# An antibody Fv against a helical face of a cytoplasmic protein

The binder covered a largely helical surface where acidic side chains bordered a hydrophobic patch. The target is identified only as "cytoplasmic protein" and may be one domain of it.

Target sequence: MLEIFKKLIGDKKEYRMMMARVAALSEDYQFVFKKIQNYMWNFSTGNGMDMLHIQYELIDLFEAGAAEGRQVLDITGEDVASFADELVANAKTYVSKYREDLNESIMKKLRKK

Starting Fv: VH: QVQLQESGPGLVKPSETLSLTCTVSGFSYSLIYLHWVRQAPGKGLEWLGVILSNGLTKYNTPFTSRLTISVDTSKNQFSLKLSSVTAADTAVYYCARKTYRNTFHWGQGTLVTVSS VL: EIVLTQSPDFQSVTPKEKVTITCRASQSVLSSLHWYQQKPDQSPKLLIKVANTLESGIPSRFSGSGSGTDFTLTINSLEAEDAATYYCQQGTLLSATFGQGTKLEIK

Predicted complex (target, then binder):
């Protein structure tokens, strides 16, 4: 994770600050965070910057849940994989627009022939 | 496409509670991050707070004593209540959804005037 | 809390001129700084996301630059339709901060 962070951001201090936020959470939050992180990273071929952004989103959610006294499964639900899949899918919504624009521009030109 | 529509009364009397609803449609994921932002006439944008579809909330500090944001997930409806309003609470109120890299997708806004 | 300070607050400009608006963050936001255009009686419209990425459908005369704390929105050849108020924005999933706004008017 540190090497990927350095490749994308180029700042070891930012990585340490990010992981310090995780380390400040309870053991249950830290455990689930690391499991989700490994899950996303092992089964995703997506954009590295989007995956990094999802890590910050996950930390934001967990910090807010902890601040309200919620348990980690109250944030994720019991189907943690579906929760993680939705985070990944939501981060990719801009890609769907670019795909639609590509198809539309091609079809507009070629269908008029 | 995701649509956001604010609704509620356009006029509220001083000292009463301002109440607005935002309905979200066209969204295929269960996670919705619904923010409220307002803009007084001729002024800048002011963030009020956020609610997640699971009910988690966070309020901007000046509003913590007066603001309540809630959700009815069965209807994809998000509500804002601001108590004890004064003329200073006259503004256009927007609901907005967080999207790619913390950008906003905005509703059309609804003007609420606080007047006798 | 991160404060965003825009400069200038107001600028009267001539068509076809280059316009530069700055936004300074009180703490580093890396590249997570966005620019919006708002015309009277309209919702804000996203122009630039993530410091320098032009939103789809936005004219190429708009550009963004910067990282960390100092960011710039540039309009390379101003058109009359660009008269509007411009805001920078940063935030987390659970928060947001806007600059105070920069109003551009056409001479």
């Amino acid at each position: 994770m540190l090497e990927i962070f350095k490749k994308l951001i180029g700042d070891k201090k930012e990585y340490r600050m990010m992981m310090a936020r995780v380390a400040a959470l309870s053991e249950d939050y830290q455990f689930v965070f690391k499991k989700i992180q490994n899950y996303m990273w092992n089964f995703s071929t997506g954009n590295g910057m989007d995956m990094l952004h999802i890590q910050y989103e996950l930390i934001d959610l967990f910090e807010a849940g902890a601040a309200e006294g919620r348990q980690v499964l109250d944030i994720t639900g019991e189907d943690v994989a579906s929760f993680a899949d939705e985070l990944v899918a939501n981060a990719k919504t801009y890609v769907s627009k670019y795909r639609e624009d590509l198809n539309e521009s091609i079809m507009k030109k070629l269908r008029k022939k | 496409q995701v649509q956001l529509q604010e609704s509620g009364p356009g006029l509220v009397k001083p000292s009463e509670t301002l109440s607005l609803t935002c309905t979200v449609s066209g969204f295929s994921y269960s996670l919705i991050y619904l923010h409220w932002v307002r803009q007084a006439p001729g002024k800048g944008l002011e963030w009020l707070g956020v609610i997640l579809s699971n009910g988690l909330t966070k309020y901007n500090t000046p509003f913590t004593s007066r603001l309540t944001i809630s959700v009815d997930t069965s209807k994809n409806q998000f509500s804002l209540k601001l108590s004890s309003v004064t003329a200073a609470d006259t503004a256009v109120y927007y609901c907005a959804r967080k999207t790619y890299r913390n950008t906003f997708h905005w509703g059309q806004g609804t003007l609420v005037t606080v007047s006798s | 809390e991160i404060v965003l300070t825009q400069s200038p607050d107001f600028q009267s400009v001539t068509p076809k001129e280059k316009v530069t608006i700055t936004c300074r963050a009180s703490q580093s936001v890396l590249s997570s700084l966005h620019w919006y255009q708002q015309k009277p009686d309209q919702s804000p419209k996203l122009l630039i996301k993530v410091a320098n990425t032009l939103e789809s459908g936005i004219p190429s005369r708009f550009s963004g630059s910067g990282s960390g704390t100092d960011f710039t929105l540039t309009i390379n050849s101003l058109e009359a339709e660009d008269a509007a108020t411009y805001y920078c924005q940063q935030g987390t999933l659970l928060s947001a901060t806007f600059g105070q706004g920069t109003k551009l008017e056409i001479k």

All structures and outcomes here were computed, not measured. Numbering is sequential along each chain, not by an antibody scheme.

## CDR-H2 and CDR-L2

Heavy-chain T57R replaced a threonine that hydrogen-bonded to target Glu68 through backbone and side chain. Its predicted binding outlook was positive, and it became the incumbent. Arginine kept only the backbone bond, while heavy-chain Asn54 and Arg101 gained bonds to target Asp74 and Asn90, respectively, suggesting an indirect benefit.

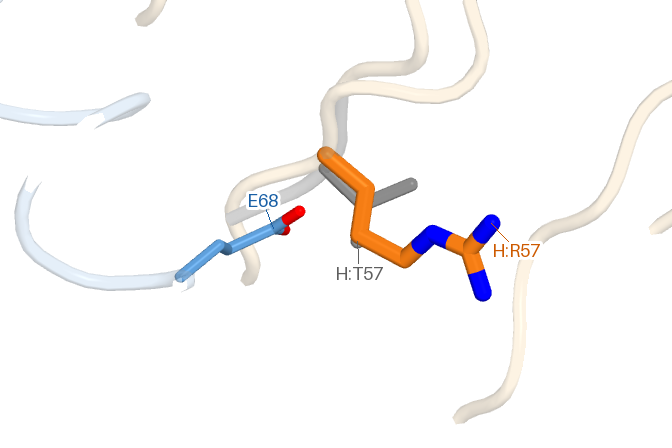
Heavy-chain T57R beside target Glu68, with the old side chain gray, the new orange and target residues blue. Here and below, any dashes link polar atoms that lie close in one sampled model; the text counts only contacts that most of the models share.

Heavy-chain L56V shortened a leucine resting against target Ala64, Glu68 and Arg70. The prediction classified it as affinity-reducing. The pose shifted, valine missed Glu68, and the new Asp74 and Asn90 bonds disappeared, so leucine's reach probably mattered in this setting.

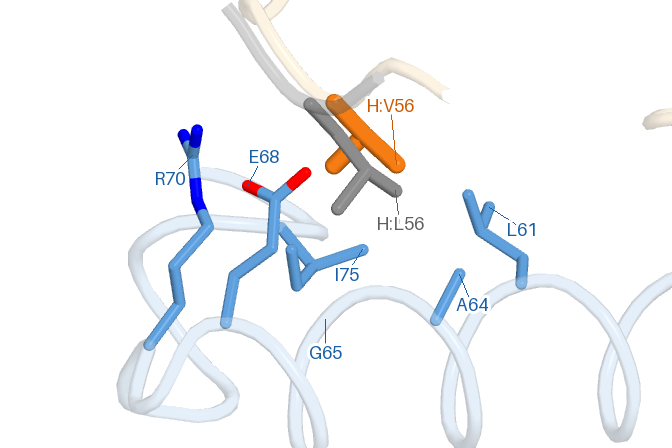
Heavy-chain L56V among target Ala64, Glu68 and Arg70.

Light-chain V50R altered a valine touching target Thr93. In the model it appeared highly detrimental to binding. No reliable pose emerged, perhaps because a long, charged side chain could not fit.

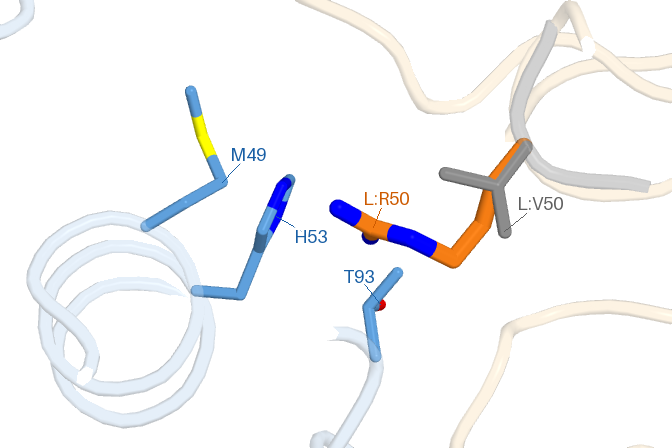
Light-chain V50R overlaid on the earlier pose near target Met49, His53 and Thr93.

Heavy-chain L56Y substituted an aromatic ring for the leucine against target Ala64, Glu68 and Arg70. The candidate was modelled as a severely compromised binder. Its placement was uncertain, plausibly through crowding.

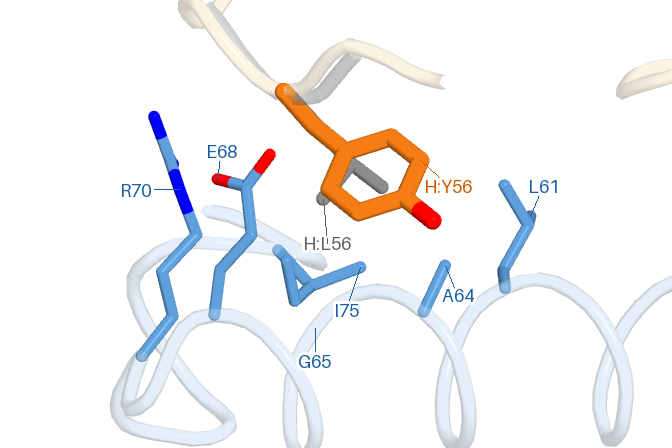
Heavy-chain L56Y overlaid on the earlier pose near target Ala64, Glu68 and Arg70.

Heavy-chain L52E put a charge where leucine grazed target Leu61. The computed binding outlook was strongly negative. No convincing complex formed, and burying a carboxylate beside hydrophobic residues was the likely cost.

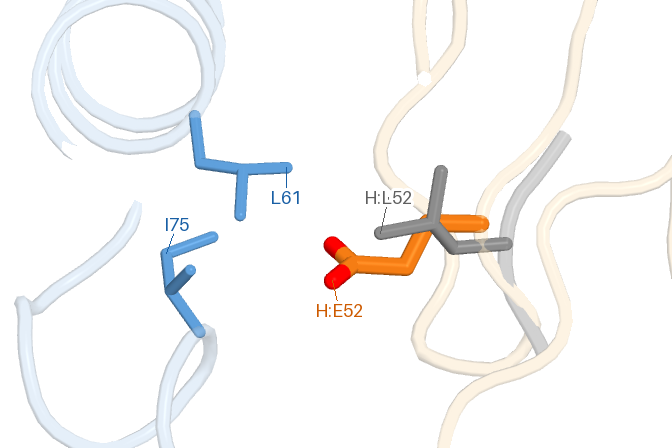
Heavy-chain L52E overlaid on the earlier pose near target Leu61 and Ile75.

## The Leu61 patch and CDR-H3

Heavy-chain Y33S removed a ring that brushed target Leu61 and Leu87. Its predicted classification was affinity-neutral, and the incumbent stayed. Serine made no lasting contact and bonds to target Asp74 and Glu68 lapsed elsewhere, yet the ring seemed dispensable here.

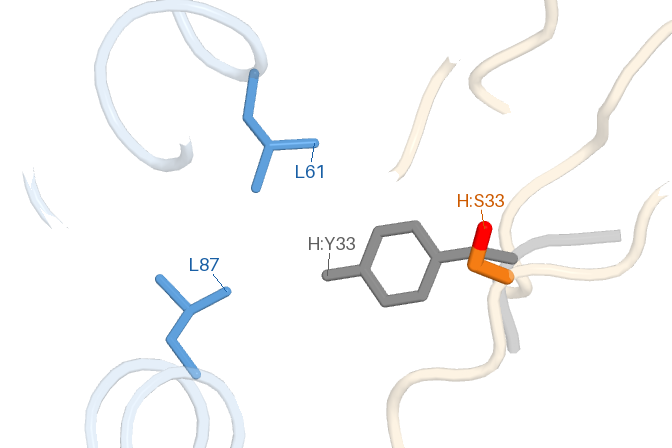
Heavy-chain Y33S near target Leu61 and Leu87.

Heavy-chain L52N and Y100S came together. The leucine had skimmed target Leu61, while the tyrosine lay against target Lys92, Thr93 and Ser96, bonding to the backbone of the first two. The pair appeared beneficial to predicted binding and was carried forward. Asn52 had no stable contact, Ser100 only grazed target Asn90, and heavy-chain Leu56 exchanged target Glu68 for Leu61. These contacts did not explain the gain, and neither mutation could be credited alone.

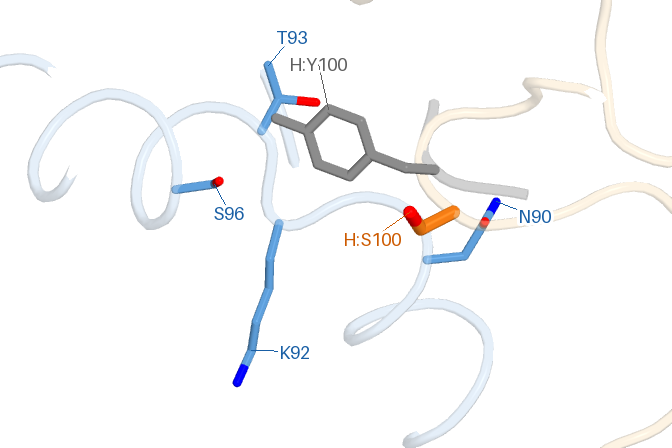
Heavy-chain Y100S near target Asn90, Lys92, Thr93 and Ser96.

Heavy-chain R101D was paired with light-chain T92S. The arginine had hydrogen-bonded to target Asn90, Lys92 and Ser96 and leaned on Thr93; the threonine lightly touched target Glu57 and Asp60. The candidate behaved computationally as a much weaker binder. Ser92 kept those faint contacts, but Asp101 reached only Thr93, and heavy-chain Asn102 lost its Asn90 bond, suggesting a disrupted CDR-H3 network.

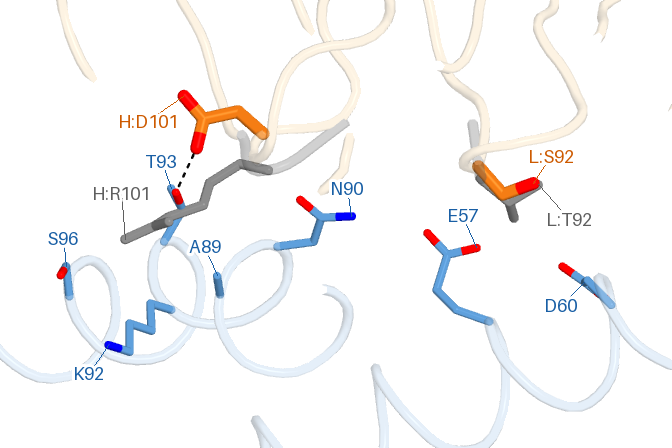
Heavy-chain R101D and light-chain T92S with target Glu57, Asp60, Asn90 and Thr93.

Heavy-chain Y33I replaced a tyrosine that now rested on target Leu61. The predicted binding outlook was sharply negative. No dependable pose was found. Since serine had been tolerated earlier, either isoleucine's branching fitted poorly or the ring had become more important.

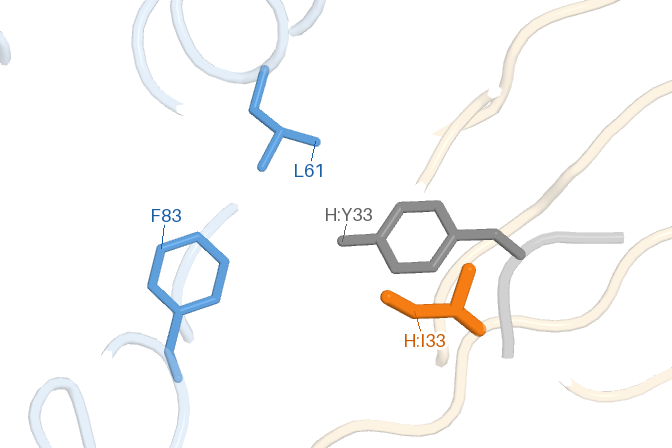
Heavy-chain Y33I near target Leu61 and Phe83.

Heavy-chain L56Y was tried with the leucine now contacting target Leu61, Ala64 and Ile75. The model classified it as strongly affinity-reducing. The complex was again unresolved, consistent with too little room for a ring in either setting.

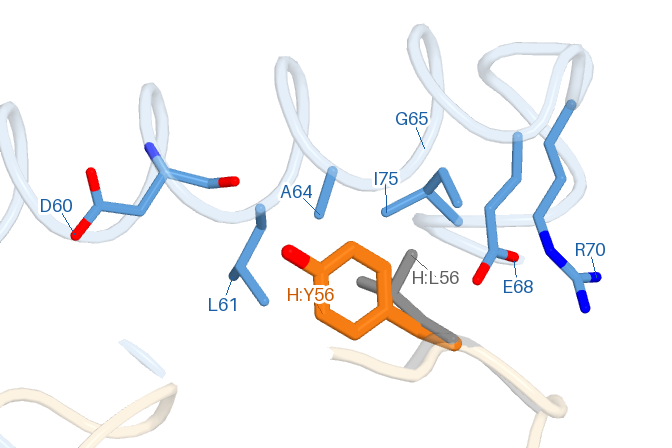
Heavy-chain L56Y overlaid on the earlier pose near target Leu61, Ala64 and Ile75.

Heavy-chain R101D, on its own, replaced the arginine spanning target Asn90, Lys92, Thr93 and Ser96. It appeared highly detrimental to modelled binding. Aspartate again held only Thr93, and new light-chain bonds to target Asp60 and Tyr94 did not compensate. This mutation was thus enough for a large loss, probably through shorter reach and an added negative charge near an acidic surface.

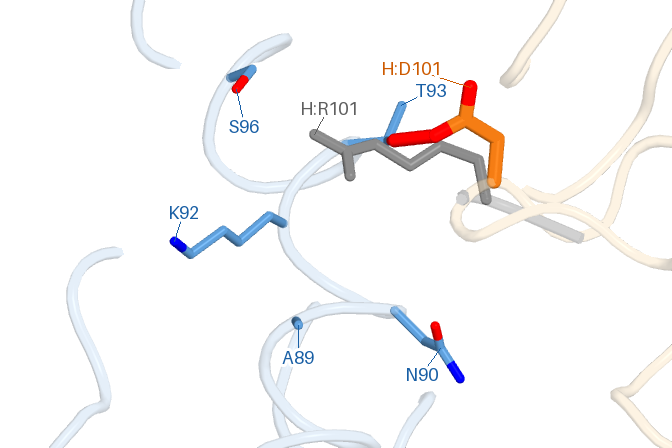
Heavy-chain R101D near target Asn90, Lys92, Thr93 and Ser96.

Heavy-chain L56V was tried on the leucine now lying against target Leu61, Ala64 and Ile75. The candidate was predicted to be an improved binder and became the incumbent. Valine retained only Ile75, while light-chain Leu94 gained contact with target Asp60. The same mutation had hurt before L52N and Y100S, which may have reseated the loop so that leucine's length was no longer useful.

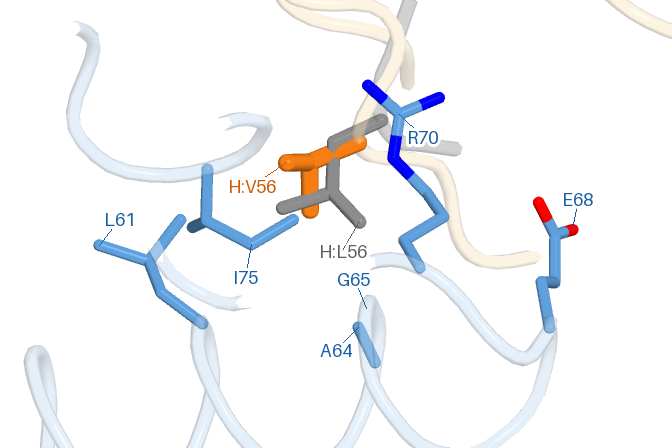
Heavy-chain L56V among target Leu61, Ala64 and Ile75.

## Loops around the Glu57 helix

Light-chain L93Q changed a leucine that lay against target Glu57 and bonded to it through the backbone. The computed binding outlook was strongly negative. The Fv found no settled position, suggesting that nonpolar packing helped hold this loop in place.

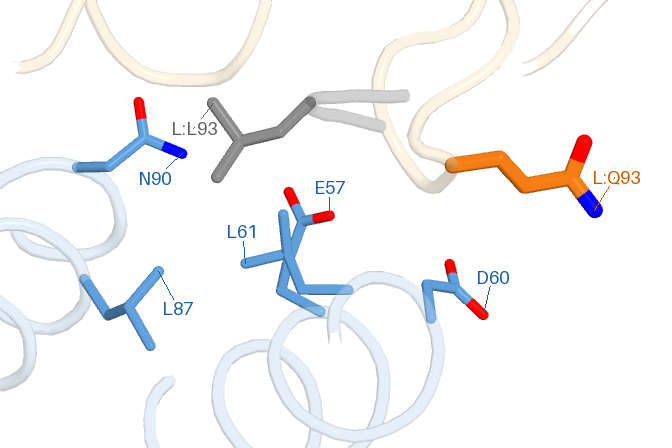
Light-chain L93Q overlaid on the earlier pose near target Glu57, Asp60 and Leu61.

Heavy-chain N52W enlarged an asparagine that just reached target Leu61. Its predicted classification was severely affinity-reducing. No trustworthy pose resulted; the indole probably exceeded the available space.

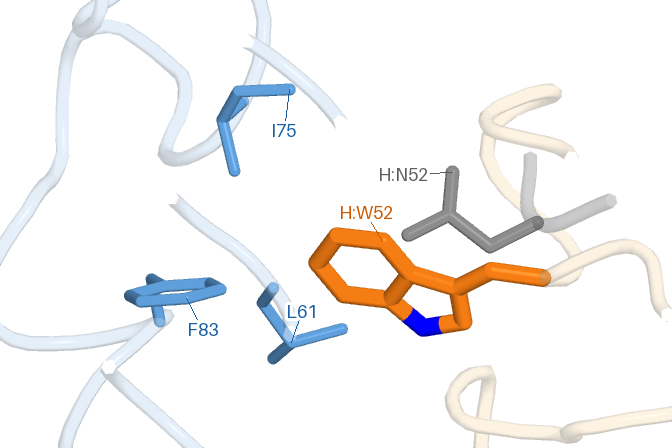
Heavy-chain N52W near target Leu61, Ile75 and Phe83.

Heavy-chain T99V swapped hydroxyl for methyl on a residue grazing target Asn90. It appeared inconsequential for predicted binding and was not kept. Valine made the same marginal contact, and heavy-chain Arg101 gained a bond to the target's Lys92 backbone. The hydroxyl apparently contributed little.

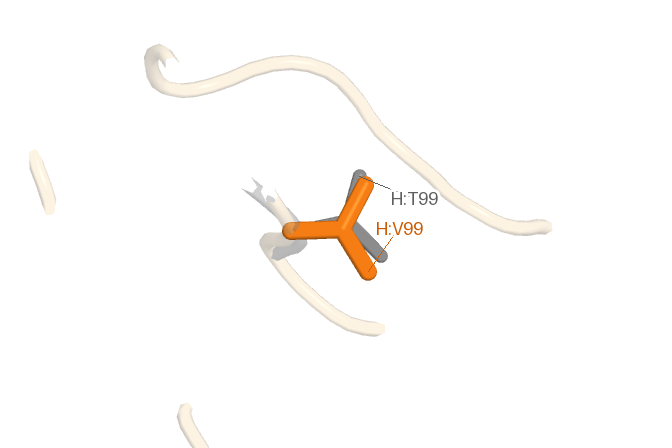
Heavy-chain T99V, with no target residue near enough to draw.

Light-chain T92K lengthened a residue skimming target Glu57 and Asp60. The candidate behaved in the model as a badly compromised binder. It could not be placed reliably, so lysine's size may have outweighed any attraction to those carboxylates.

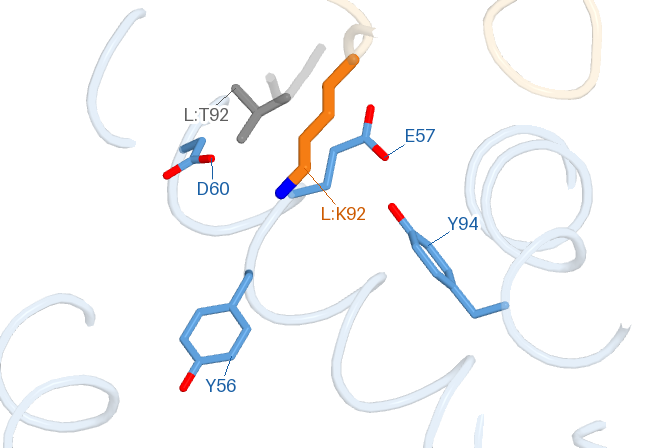
Light-chain T92K near target Tyr56, Glu57, Asp60 and Tyr94.

Heavy-chain Y33M and G55R changed both the tyrosine on target Leu61 and a glycine whose backbone bonded to target Arg70. Their predicted binding outlook was very negative. No clear pose emerged. Lost ring packing, loop strain or repulsion from Arg70 were all plausible, but the mutations were not separated.

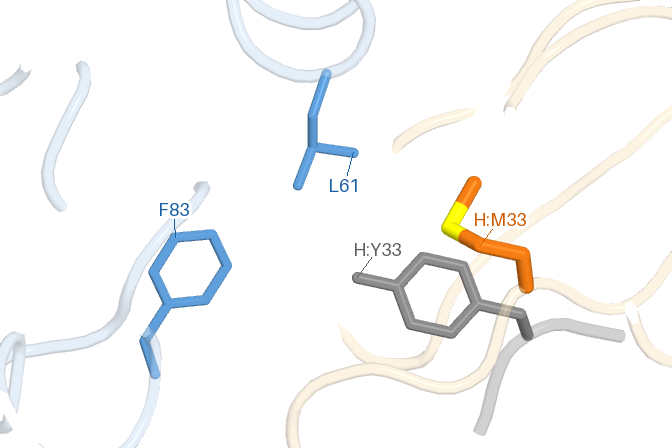
Heavy-chain Y33M near target Leu61 and Phe83.

Light-chain L30H and L94V replaced leucines, the first touching target Met49 and the second target Asp60 and Leu61. The prediction classified the pair as strongly affinity-reducing. Those contacts survived, and His30 added a bond to target Glu14 and packing against target Leu52. The contacts left the loss unexplained, and neither mutation could be singled out.

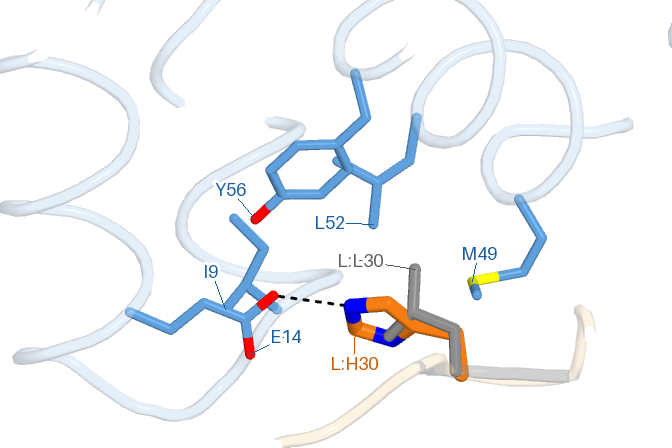
Light-chain L30H near target Glu14, Met49 and Leu52, with the old binder overlaid on the new pose.

## The whole interface

The best design carried heavy-chain L52N, L56V, T57R and Y100S. It was predicted to bind far better than the start, with moderate confidence in the modelled interface.

Final Fv: VH: QVQLQESGPGLVKPSETLSLTCTVSGFSYSLIYLHWVRQAPGKGLEWLGVINSNGVRKYNTPFTSRLTISVDTSKNQFSLKLSSVTAADTAVYYCARKTSRNTFHWGQGTLVTVSS VL: EIVLTQSPDFQSVTPKEKVTITCRASQSVLSSLHWYQQKPDQSPKLLIKVANTLESGIPSRFSGSGSGTDFTLTINSLEAEDAATYYCQQGTLLSATFGQGTKLEIK

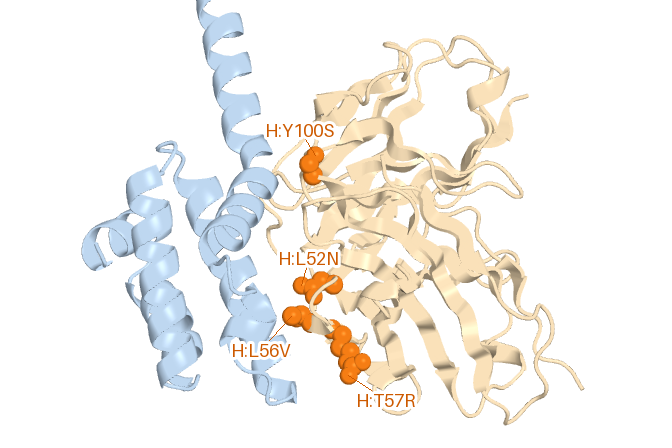
The final complex, with the target pale blue, the binder pale orange and mutated side chains as orange spheres.

The predictions favored hydrophobic packing flanked by hydrogen bonds. Heavy-chain Leu31, Tyr33 and Val56 covered target Phe83, Leu61 and Ile75, respectively. Light-chain Leu30, Val50, Leu93 and Leu94 added nonpolar contact around target Met49, Thr93, Glu57 and Leu61.

On the polar side, they favored arginine at heavy-chain 57, which ended in a salt bridge with target Glu68, and at heavy-chain 101, beside target Asn90 and Thr93. Heavy-chain Asn54 and Gly55 offered backbone bonds to target Arg70, and heavy-chain Asn102 linked target His53, Glu57 and Asn90. Small polar residues were favored jointly at heavy-chain 52 and 100, and valine at 56 only once they were present.

The predictions argued against large rings at heavy-chain 52 and 56, acids at 52 and 101, and isoleucine at 33. In the light chain, they disfavored long cationic residues at 50 and 92 and glutamine at 93. Fit within the current pose seemed to matter more than added contacts or opposite charge alone.